What PcaG asks of a small binder, one mutation at a time

PcaG is the alpha subunit of protocatechuate 3,4-dioxygenase, an enzyme that bacteria use to break down aromatic compounds. The version here comes from the Mycobacterium simiae complex, and the sequence may cover just one domain of it.

Target, PcaG: MAELPCTPGQTVGPFLHLGLPCTGEPADGPDAVRLHGTVYDGDGAPIPDALVELWQAEARWGRAATDTDGHYRFTTVVPGNPPFFAITVFARGLLDRLFTRAYLPGVDPDADPVLGTVDADRRPTMLCVAEGRADYRFDIRLQGPRETVFLAYRGAGG

The starting binder is a minibinder of 75 residues, built largely from strands.

Starting binder: GLLEKKPITVTLDGKTRPATMWRYVDDNGDRYIVLMIELDDIDDPDYDYYYEANIFIDEDDNILRYSIEPLRINR

The site has two parts. One is a helical stretch of the target from Asp110 to Thr117, which offers small and greasy surfaces such as Ala111, Pro113 and Gly116. The other is a target strand from Phe150 to Arg154, with loop residues Glu147, Thr148 and Val149 leading into it. Arg122, on a helix, lies at the edge.

In the starting model, the binder's Trp22, Tyr24, Val34 and Met36 covered the helical part, and Lys5 formed a salt bridge with Asp110. The binder's last strand ran along the target strand: the backbones of Pro70 and Arg72 bonded to those of Arg154 and Ala152, while Leu71 and Asn74 reached the target with their side chains. All the structures and binding effects described here were computed, not measured in a laboratory, so they are plausible predictions and no more.

The first variant carried R72M and N74Y, both on the binder's last strand. It was predicted to bind much more weakly, so the parent stayed as it was. Met72 kept both the backbone bond and the side-chain contact with Ala152. Asn74 had used its side chain to bond with Glu147 and with the backbones of Thr148 and Phe150; Tyr74 lost those bonds and lay against Glu147 and Phe150 instead. The larger aromatic ring probably suited this polar spot poorly, though the pair was not separated.

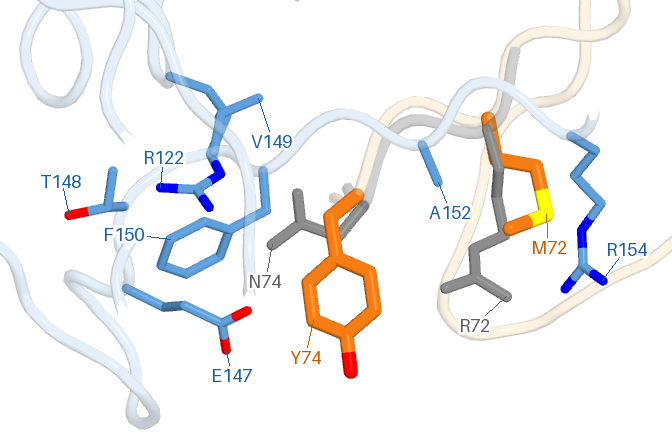
Close-up of R72M and N74Y, with the old side chains in gray, the new ones in orange and target residues including Glu147, Thr148, Phe150 and Ala152 in blue. Dashes in these pictures mark polar contacts in a single prediction; the text follows the consensus of the predictions, so the two can differ.

The next variant had a single mutation, I68Y, also on the last strand. Predicted binding was improved, and Tyr68 was carried forward into the parent. Neither the isoleucine nor the tyrosine made a lasting contact with the target, so the interface does not explain the gain.

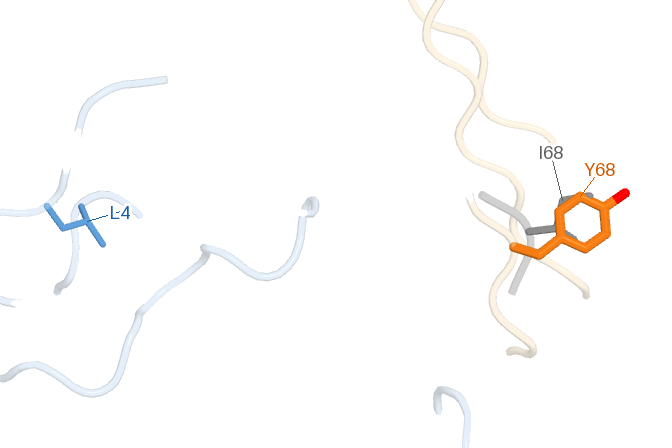
Close-up of I68Y, with target residue Leu4 drawn.

E69Q, R72V and R75Y were then combined, spanning the last strand and the binder's final residue. The variant was disfavored by the calculation, and the parent was kept. Gln69 settled against Tyr153, and Tyr75 gained contacts with Val118, Asp119, Arg122 and Val149, plus hydrogen bonds to Asp119. But Val72 no longer touched Ala152 with its side chain, and the unchanged Asn74 lost its bonds to Glu147 and Thr148. Those losses may have outweighed the new contacts; which mutation caused them is unclear.

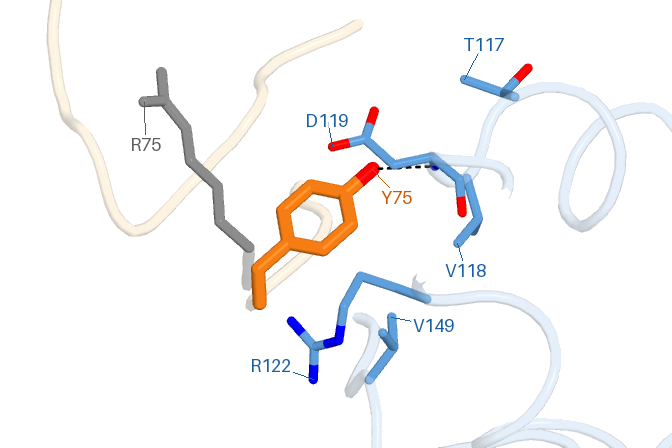
Close-up of R75Y, with target residues Thr117, Val118, Asp119, Arg122 and Val149 drawn.

N74V tested position 74 alone. Predicted binding was sharply reduced, and Asn74 stayed. Valine kept contact with Phe150, and its backbone bonded to the backbone there, but the side-chain bonds to Glu147, Thr148 and Phe150 were gone. A nonpolar side chain cannot make such bonds, which is a likely reason for the drop, although the modelled pose also shifted.

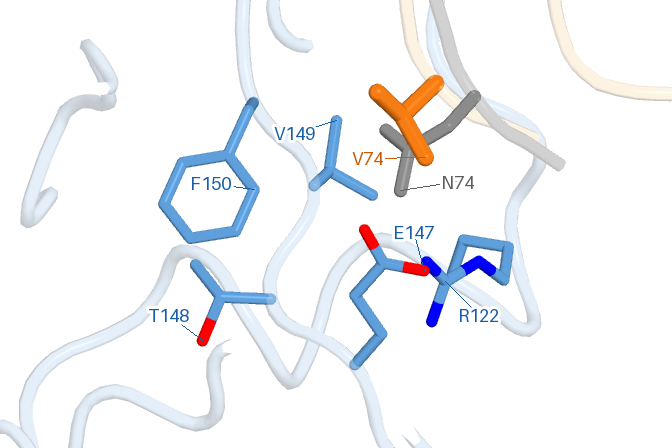
Close-up of N74V, with target residues Arg122, Glu147, Thr148, Val149 and Phe150 drawn.

Another variant joined W22Y and M36L, which face the helical part of the site, with R72M on the last strand. It was predicted to bind far more weakly than the parent, which was retained. In the parent, Trp22 bonded to the backbone of Asp110 and covered Asp112, Pro113 and Gly116, while Met36 touched Pro113 and Thr117. The model gave no dependable placement for the variant, so its contacts cannot be compared, nor can the blame be divided.

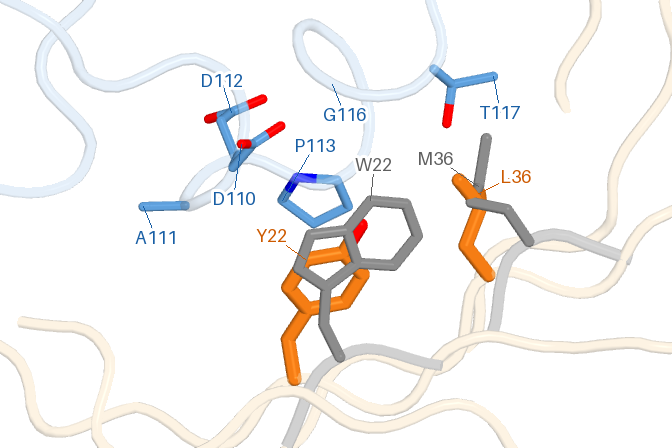
Close-up of W22Y and M36L, with target residues Asp110, Ala111, Asp112, Pro113, Gly116 and Thr117 drawn.

R75Y was next tried by itself, at the end of the chain. The calculation disfavored it, and Arg75 remained in the parent. The backbone of residue 75 bonded to Arg122 both before and after. The listed contacts therefore do not account for the weaker prediction.

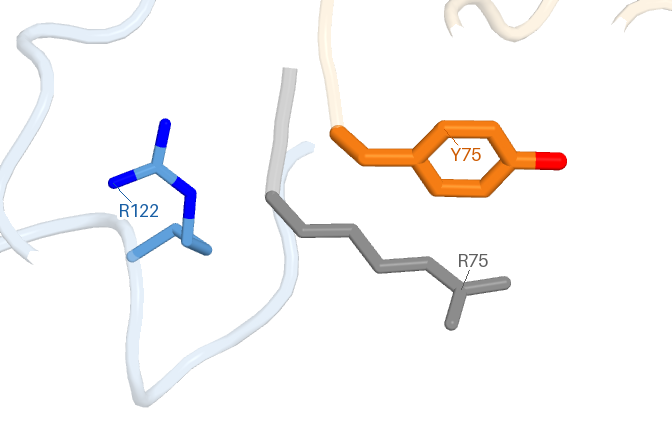
Close-up of R75Y on its own, with target residue Arg122 drawn.

L71H replaced a leucine in the middle of the last strand. The variant was predicted to bind much more weakly, and the parent did not change. Leu71 had rested against Leu151 and Tyr153 of the target strand. Histidine is more polar, which probably suits that greasy surface less well. The model lost a reliable pose altogether, so no replacement contacts can be described.

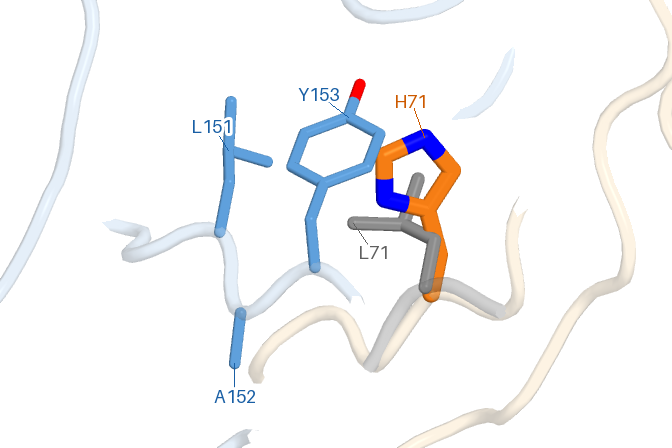
Close-up of L71H, with the variant laid onto the earlier design's pose and target residues Leu151, Ala152 and Tyr153 drawn.

M36W put a much larger side chain on a central strand of the binder, facing the target's helical stretch. Predicted binding fell steeply, so Met36 was kept. Methionine had touched Pro113 and Thr117; with tryptophan, the model found no trustworthy arrangement. The extra bulk may have been hard to fit between the two surfaces.

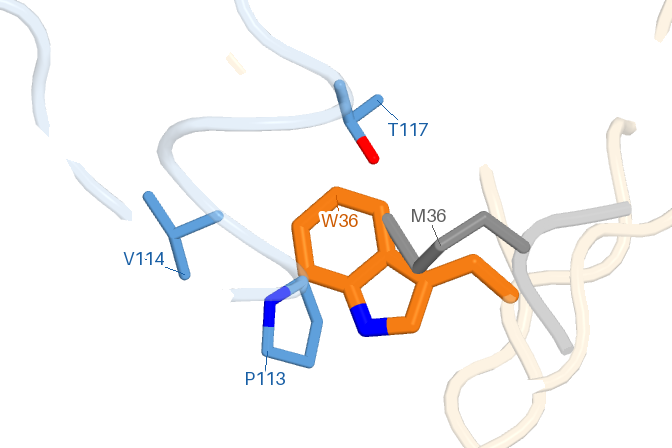
Close-up of M36W, with target residues Pro113, Val114 and Thr117 drawn.

R72E reversed a charge on the last strand. Predicted binding was essentially unchanged, and the parent kept Arg72. The backbone bond to Ala152 survived. The side chain gave up its contact with Ala152 but formed a salt bridge with the target's Arg154. That attraction may have offset what was lost, including any cost of the binder's Asp48 now sitting near the like-charged Asp119.

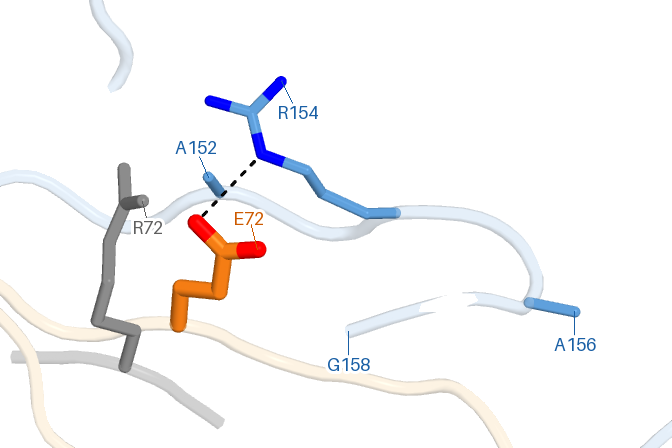
Close-up of R72E, with target residues Ala152, Arg154, Ala156 and Gly158 drawn.

S67E came together with Y68I, which returned position 68 to its original isoleucine. The pair was favored by the calculation, and both mutations entered the parent. Neither position made a lasting contact before or after, though the pose shifted. The contacts do not explain the gain, and the two effects were not separated. Since I68Y had itself looked helpful earlier, the preference at position 68 may depend on its surroundings.

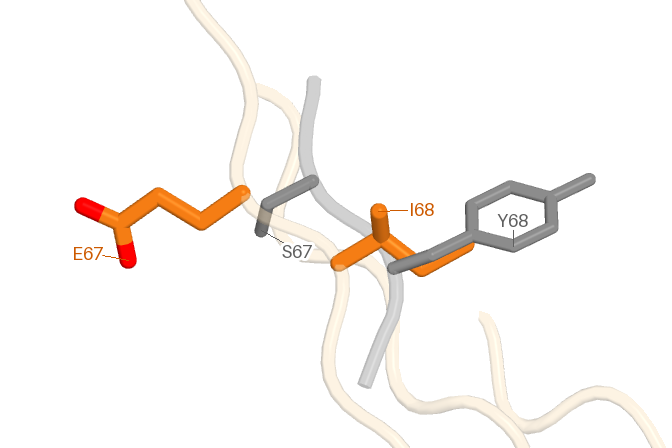
Close-up of S67E and Y68I, with no target residue close enough to be drawn.

L2F on the first strand, L39D in a loop and E69L on the last strand were introduced together. This variant was predicted to bind more tightly, and all three mutations were carried forward. Phe2 touched Ala111 just as Leu2 had, and Asp39, like Leu39, had no lasting contact. Leu69 rested against Tyr153 and Ala156, where Glu69 had made only slight contact with Tyr153 and Arg154. Trp22 also reached Ala111. More greasy contact may have helped, but no single mutation can be credited.

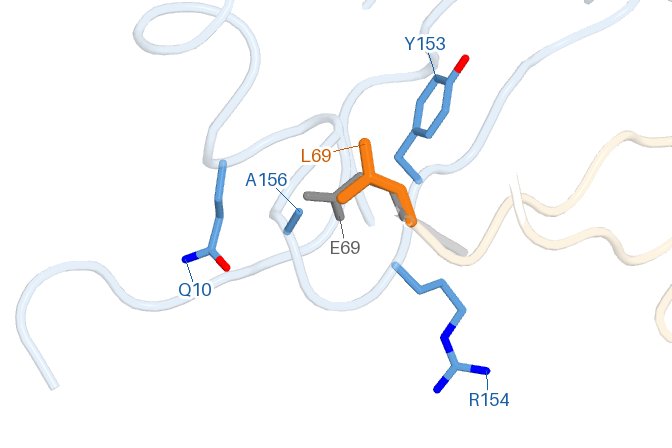
Close-up of E69L, with target residues Gln10, Tyr153, Arg154 and Ala156 drawn.

V34Q, E52L and L71Q altered three contact positions at once, swapping greasy for polar at two and the reverse at the third. Predicted binding was greatly reduced, and the parent stood. Val34 had touched Pro113, Glu52 had bonded to Tyr153, and Leu71 had covered Leu151 and Tyr153. The model offered no reliable pose for the variant. The mismatch in polarity is a reasonable suspect, but the three contributions cannot be told apart.

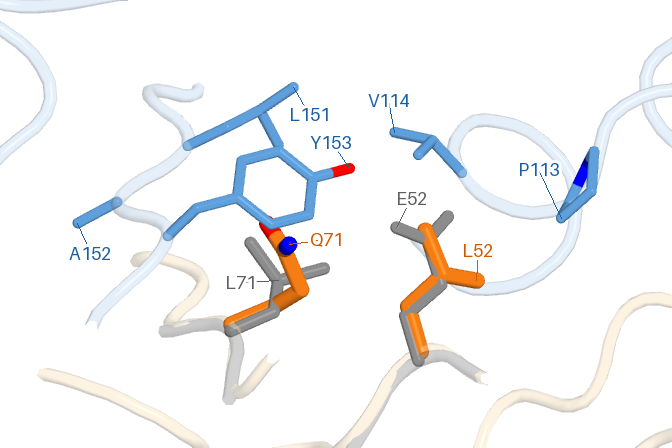
Close-up of E52L and L71Q, with the variant laid onto the earlier design's pose and target residues Pro113, Val114, Leu151, Ala152 and Tyr153 drawn.

F2N, R72F and N74S were combined next. The variant was predicted to bind more weakly, so none was adopted. Asn2 still touched Ala111, and Phe72 kept its contacts with Ala152 while adding one with Arg154. Ser74 held on to the backbone of Phe150 but lost the bonds to Glu147 and Thr148. Serine is polar but shorter than asparagine, which may be why it reached fewer partners; the other two mutations could also have contributed.

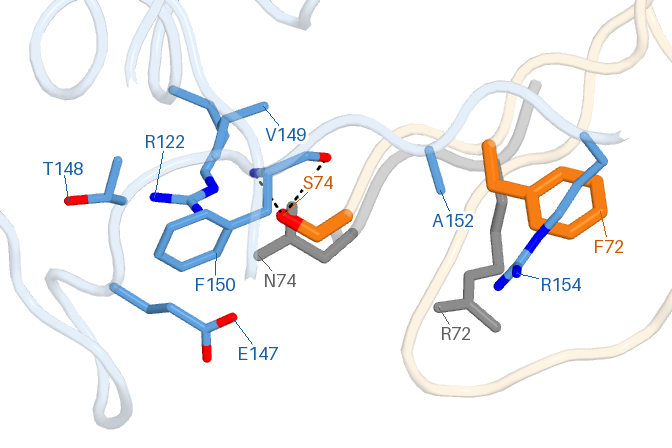
Close-up of R72F and N74S, with target residues including Arg122, Glu147, Thr148, Phe150, Ala152 and Arg154 drawn.

R75W placed another aromatic residue at the end of the chain. It was disfavored by the calculation, and Arg75 stayed. As with tyrosine, the backbone bond to Arg122 was intact, so the contacts leave the loss unexplained.

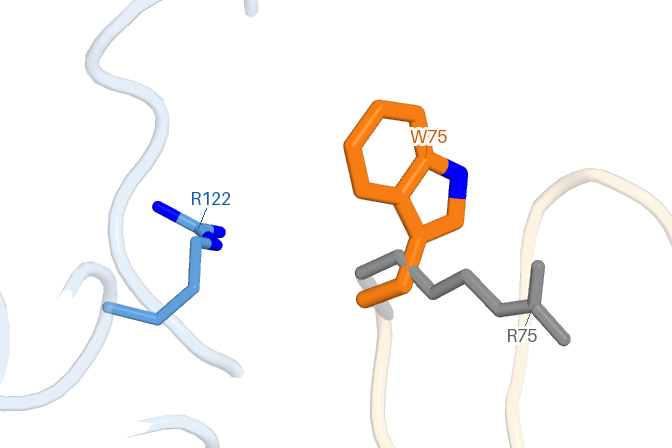
Close-up of R75W, with target residue Arg122 drawn.

Y50R, on the fourth strand, was paired with R75V. Predicted binding was reduced, and the parent was unchanged. Arg50 still touched Thr117, as Tyr50 had. Val75, however, lost the backbone bond to Arg122. Met36 moved from Thr117 to Val114, and Ile73 lost its contact with Val118. The missing bond and the disturbed packing may both have mattered, but the source of the change is uncertain.

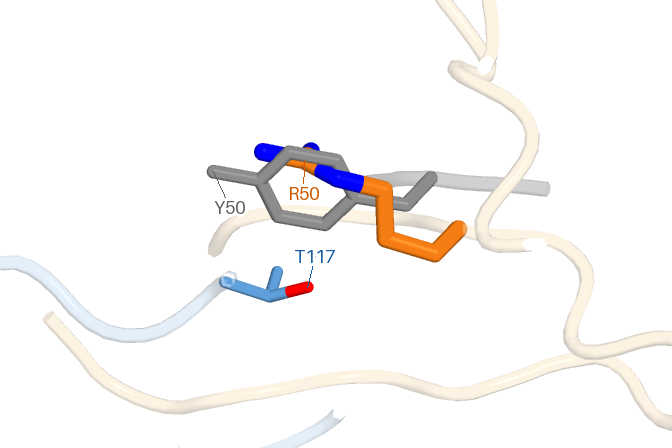
Close-up of Y50R, with target residue Thr117 drawn.

F2L restored the original leucine at position 2, alongside W22Y. The variant was predicted to bind much more weakly, and the parent kept Phe2 and Trp22. Leu2 now touched Asp110 rather than Ala111. Tyr22 kept only Pro113, losing the bond to the backbone of Asp110 and the contacts with Ala111, Asp112 and Gly116. Tyrosine's smaller ring system probably covered less of this surface, though F2L may have added to the loss.

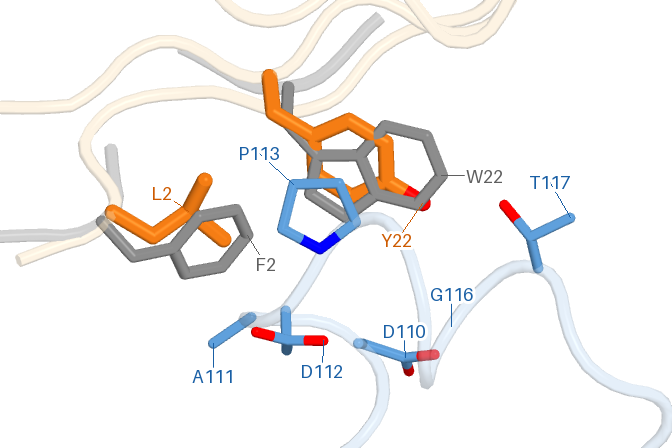
Close-up of F2L and W22Y, with target residues Asp110, Ala111, Asp112, Pro113, Gly116 and Thr117 drawn.

E67D shortened an acidic side chain near the start of the last strand. Predicted binding was about the same, and Glu67 was retained. Neither residue made a lasting contact with the target, although the pose shifted. Keeping the negative charge may be why little changed.

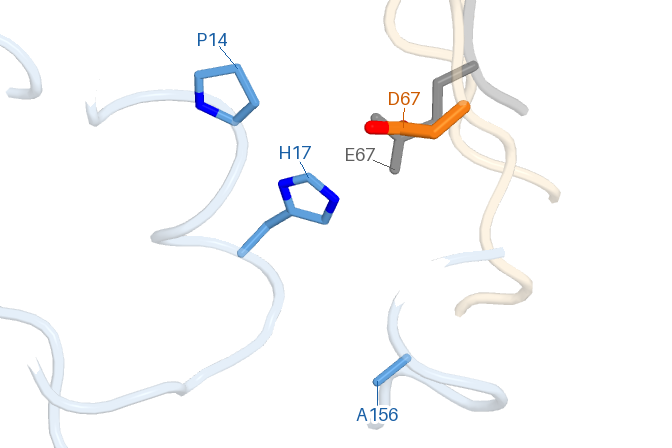
Close-up of E67D, with target residues Pro14, His17 and Ala156 drawn.

W22Y and M36L appeared together again, this time with E67Y. The variant was predicted to bind more weakly, and nothing was carried forward. Tyr22 touched Asp112 and Pro113 but lost the bond to Asp110 and its contacts with Ala111 and Gly116. Leu36 kept Thr117 and lost Pro113. A new bond from Tyr50 to Thr117 evidently did not make up for this in the prediction. Reduced coverage of the helical surface is a plausible reason, with the shares unresolved.

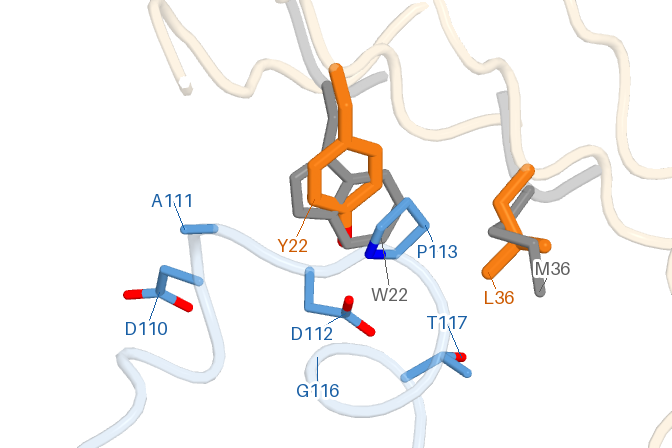
Close-up of W22Y and M36L, with target residues Asp110, Ala111, Asp112, Pro113, Gly116 and Thr117 drawn.

L69A trimmed the leucine on the last strand. Predicted binding was unchanged, and Leu69 stayed in the parent. Alanine made only slight contact with Tyr153 and none with Ala156. The larger side chain's extra contacts therefore seem to count for little in the prediction.

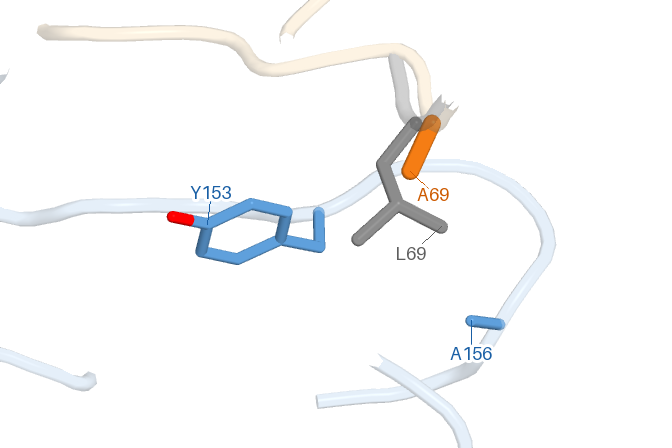
Close-up of L69A, with target residues Tyr153 and Ala156 drawn.

The overall best design therefore carried L2F, L39D, S67E and E69L relative to the start, with isoleucine back at position 68. It was predicted to bind far more tightly than the starting binder.

Final binder: GFLEKKPITVTLDGKTRPATMWRYVDDNGDRYIVLMIEDDDIDDPDYDYYYEANIFIDEDDNILRYEILPLRINR

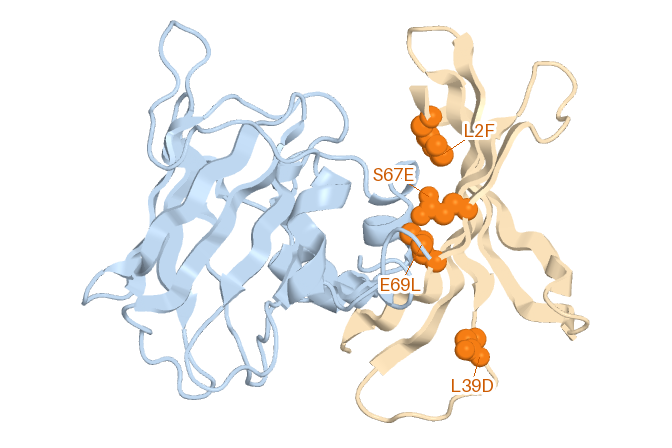
The whole final complex, with the target in pale blue, the binder in pale orange and the side chains that differ from the start shown as orange spheres.

Taken together, the predictions favor a binder that covers the target's helical stretch with a broad aromatic side chain and well-sized greasy ones. Trp22 fills the first role, bonding to the backbone of Asp110 and spreading over Ala111, Asp112, Pro113 and Gly116. Every variant with tyrosine there was predicted to be weaker, though always alongside other mutations. Met36 suits the space by Pro113 and Thr117; tryptophan alone was strongly disfavored, and leucine was tested only in combinations. Val34 and Tyr24 add contacts with Pro113, but neither was tested alone.

Along the target strand, the predictions favor a greasy residue at position 71, facing Leu151 and Tyr153, and asparagine at position 74, where its side chain can bond to Glu147, Thr148 and Phe150. Histidine at 71 and valine at 74 were each heavily penalized on their own. Position 72 is more forgiving, since glutamate matched arginine there while the backbone bond to Ala152 held. Arginine is preferred over tyrosine or tryptophan at position 75, for reasons the contacts do not show.

Position 69 tolerates leucine or alanine about equally, and position 67 accepts either acidic residue. Phe2 and Asp39 belong to the best design, but their separate value is unknown. What the predictions advise against is polar side chains facing the greasy strand surface, excess bulk at position 36, and giving up the hydrogen bonds of Asn74.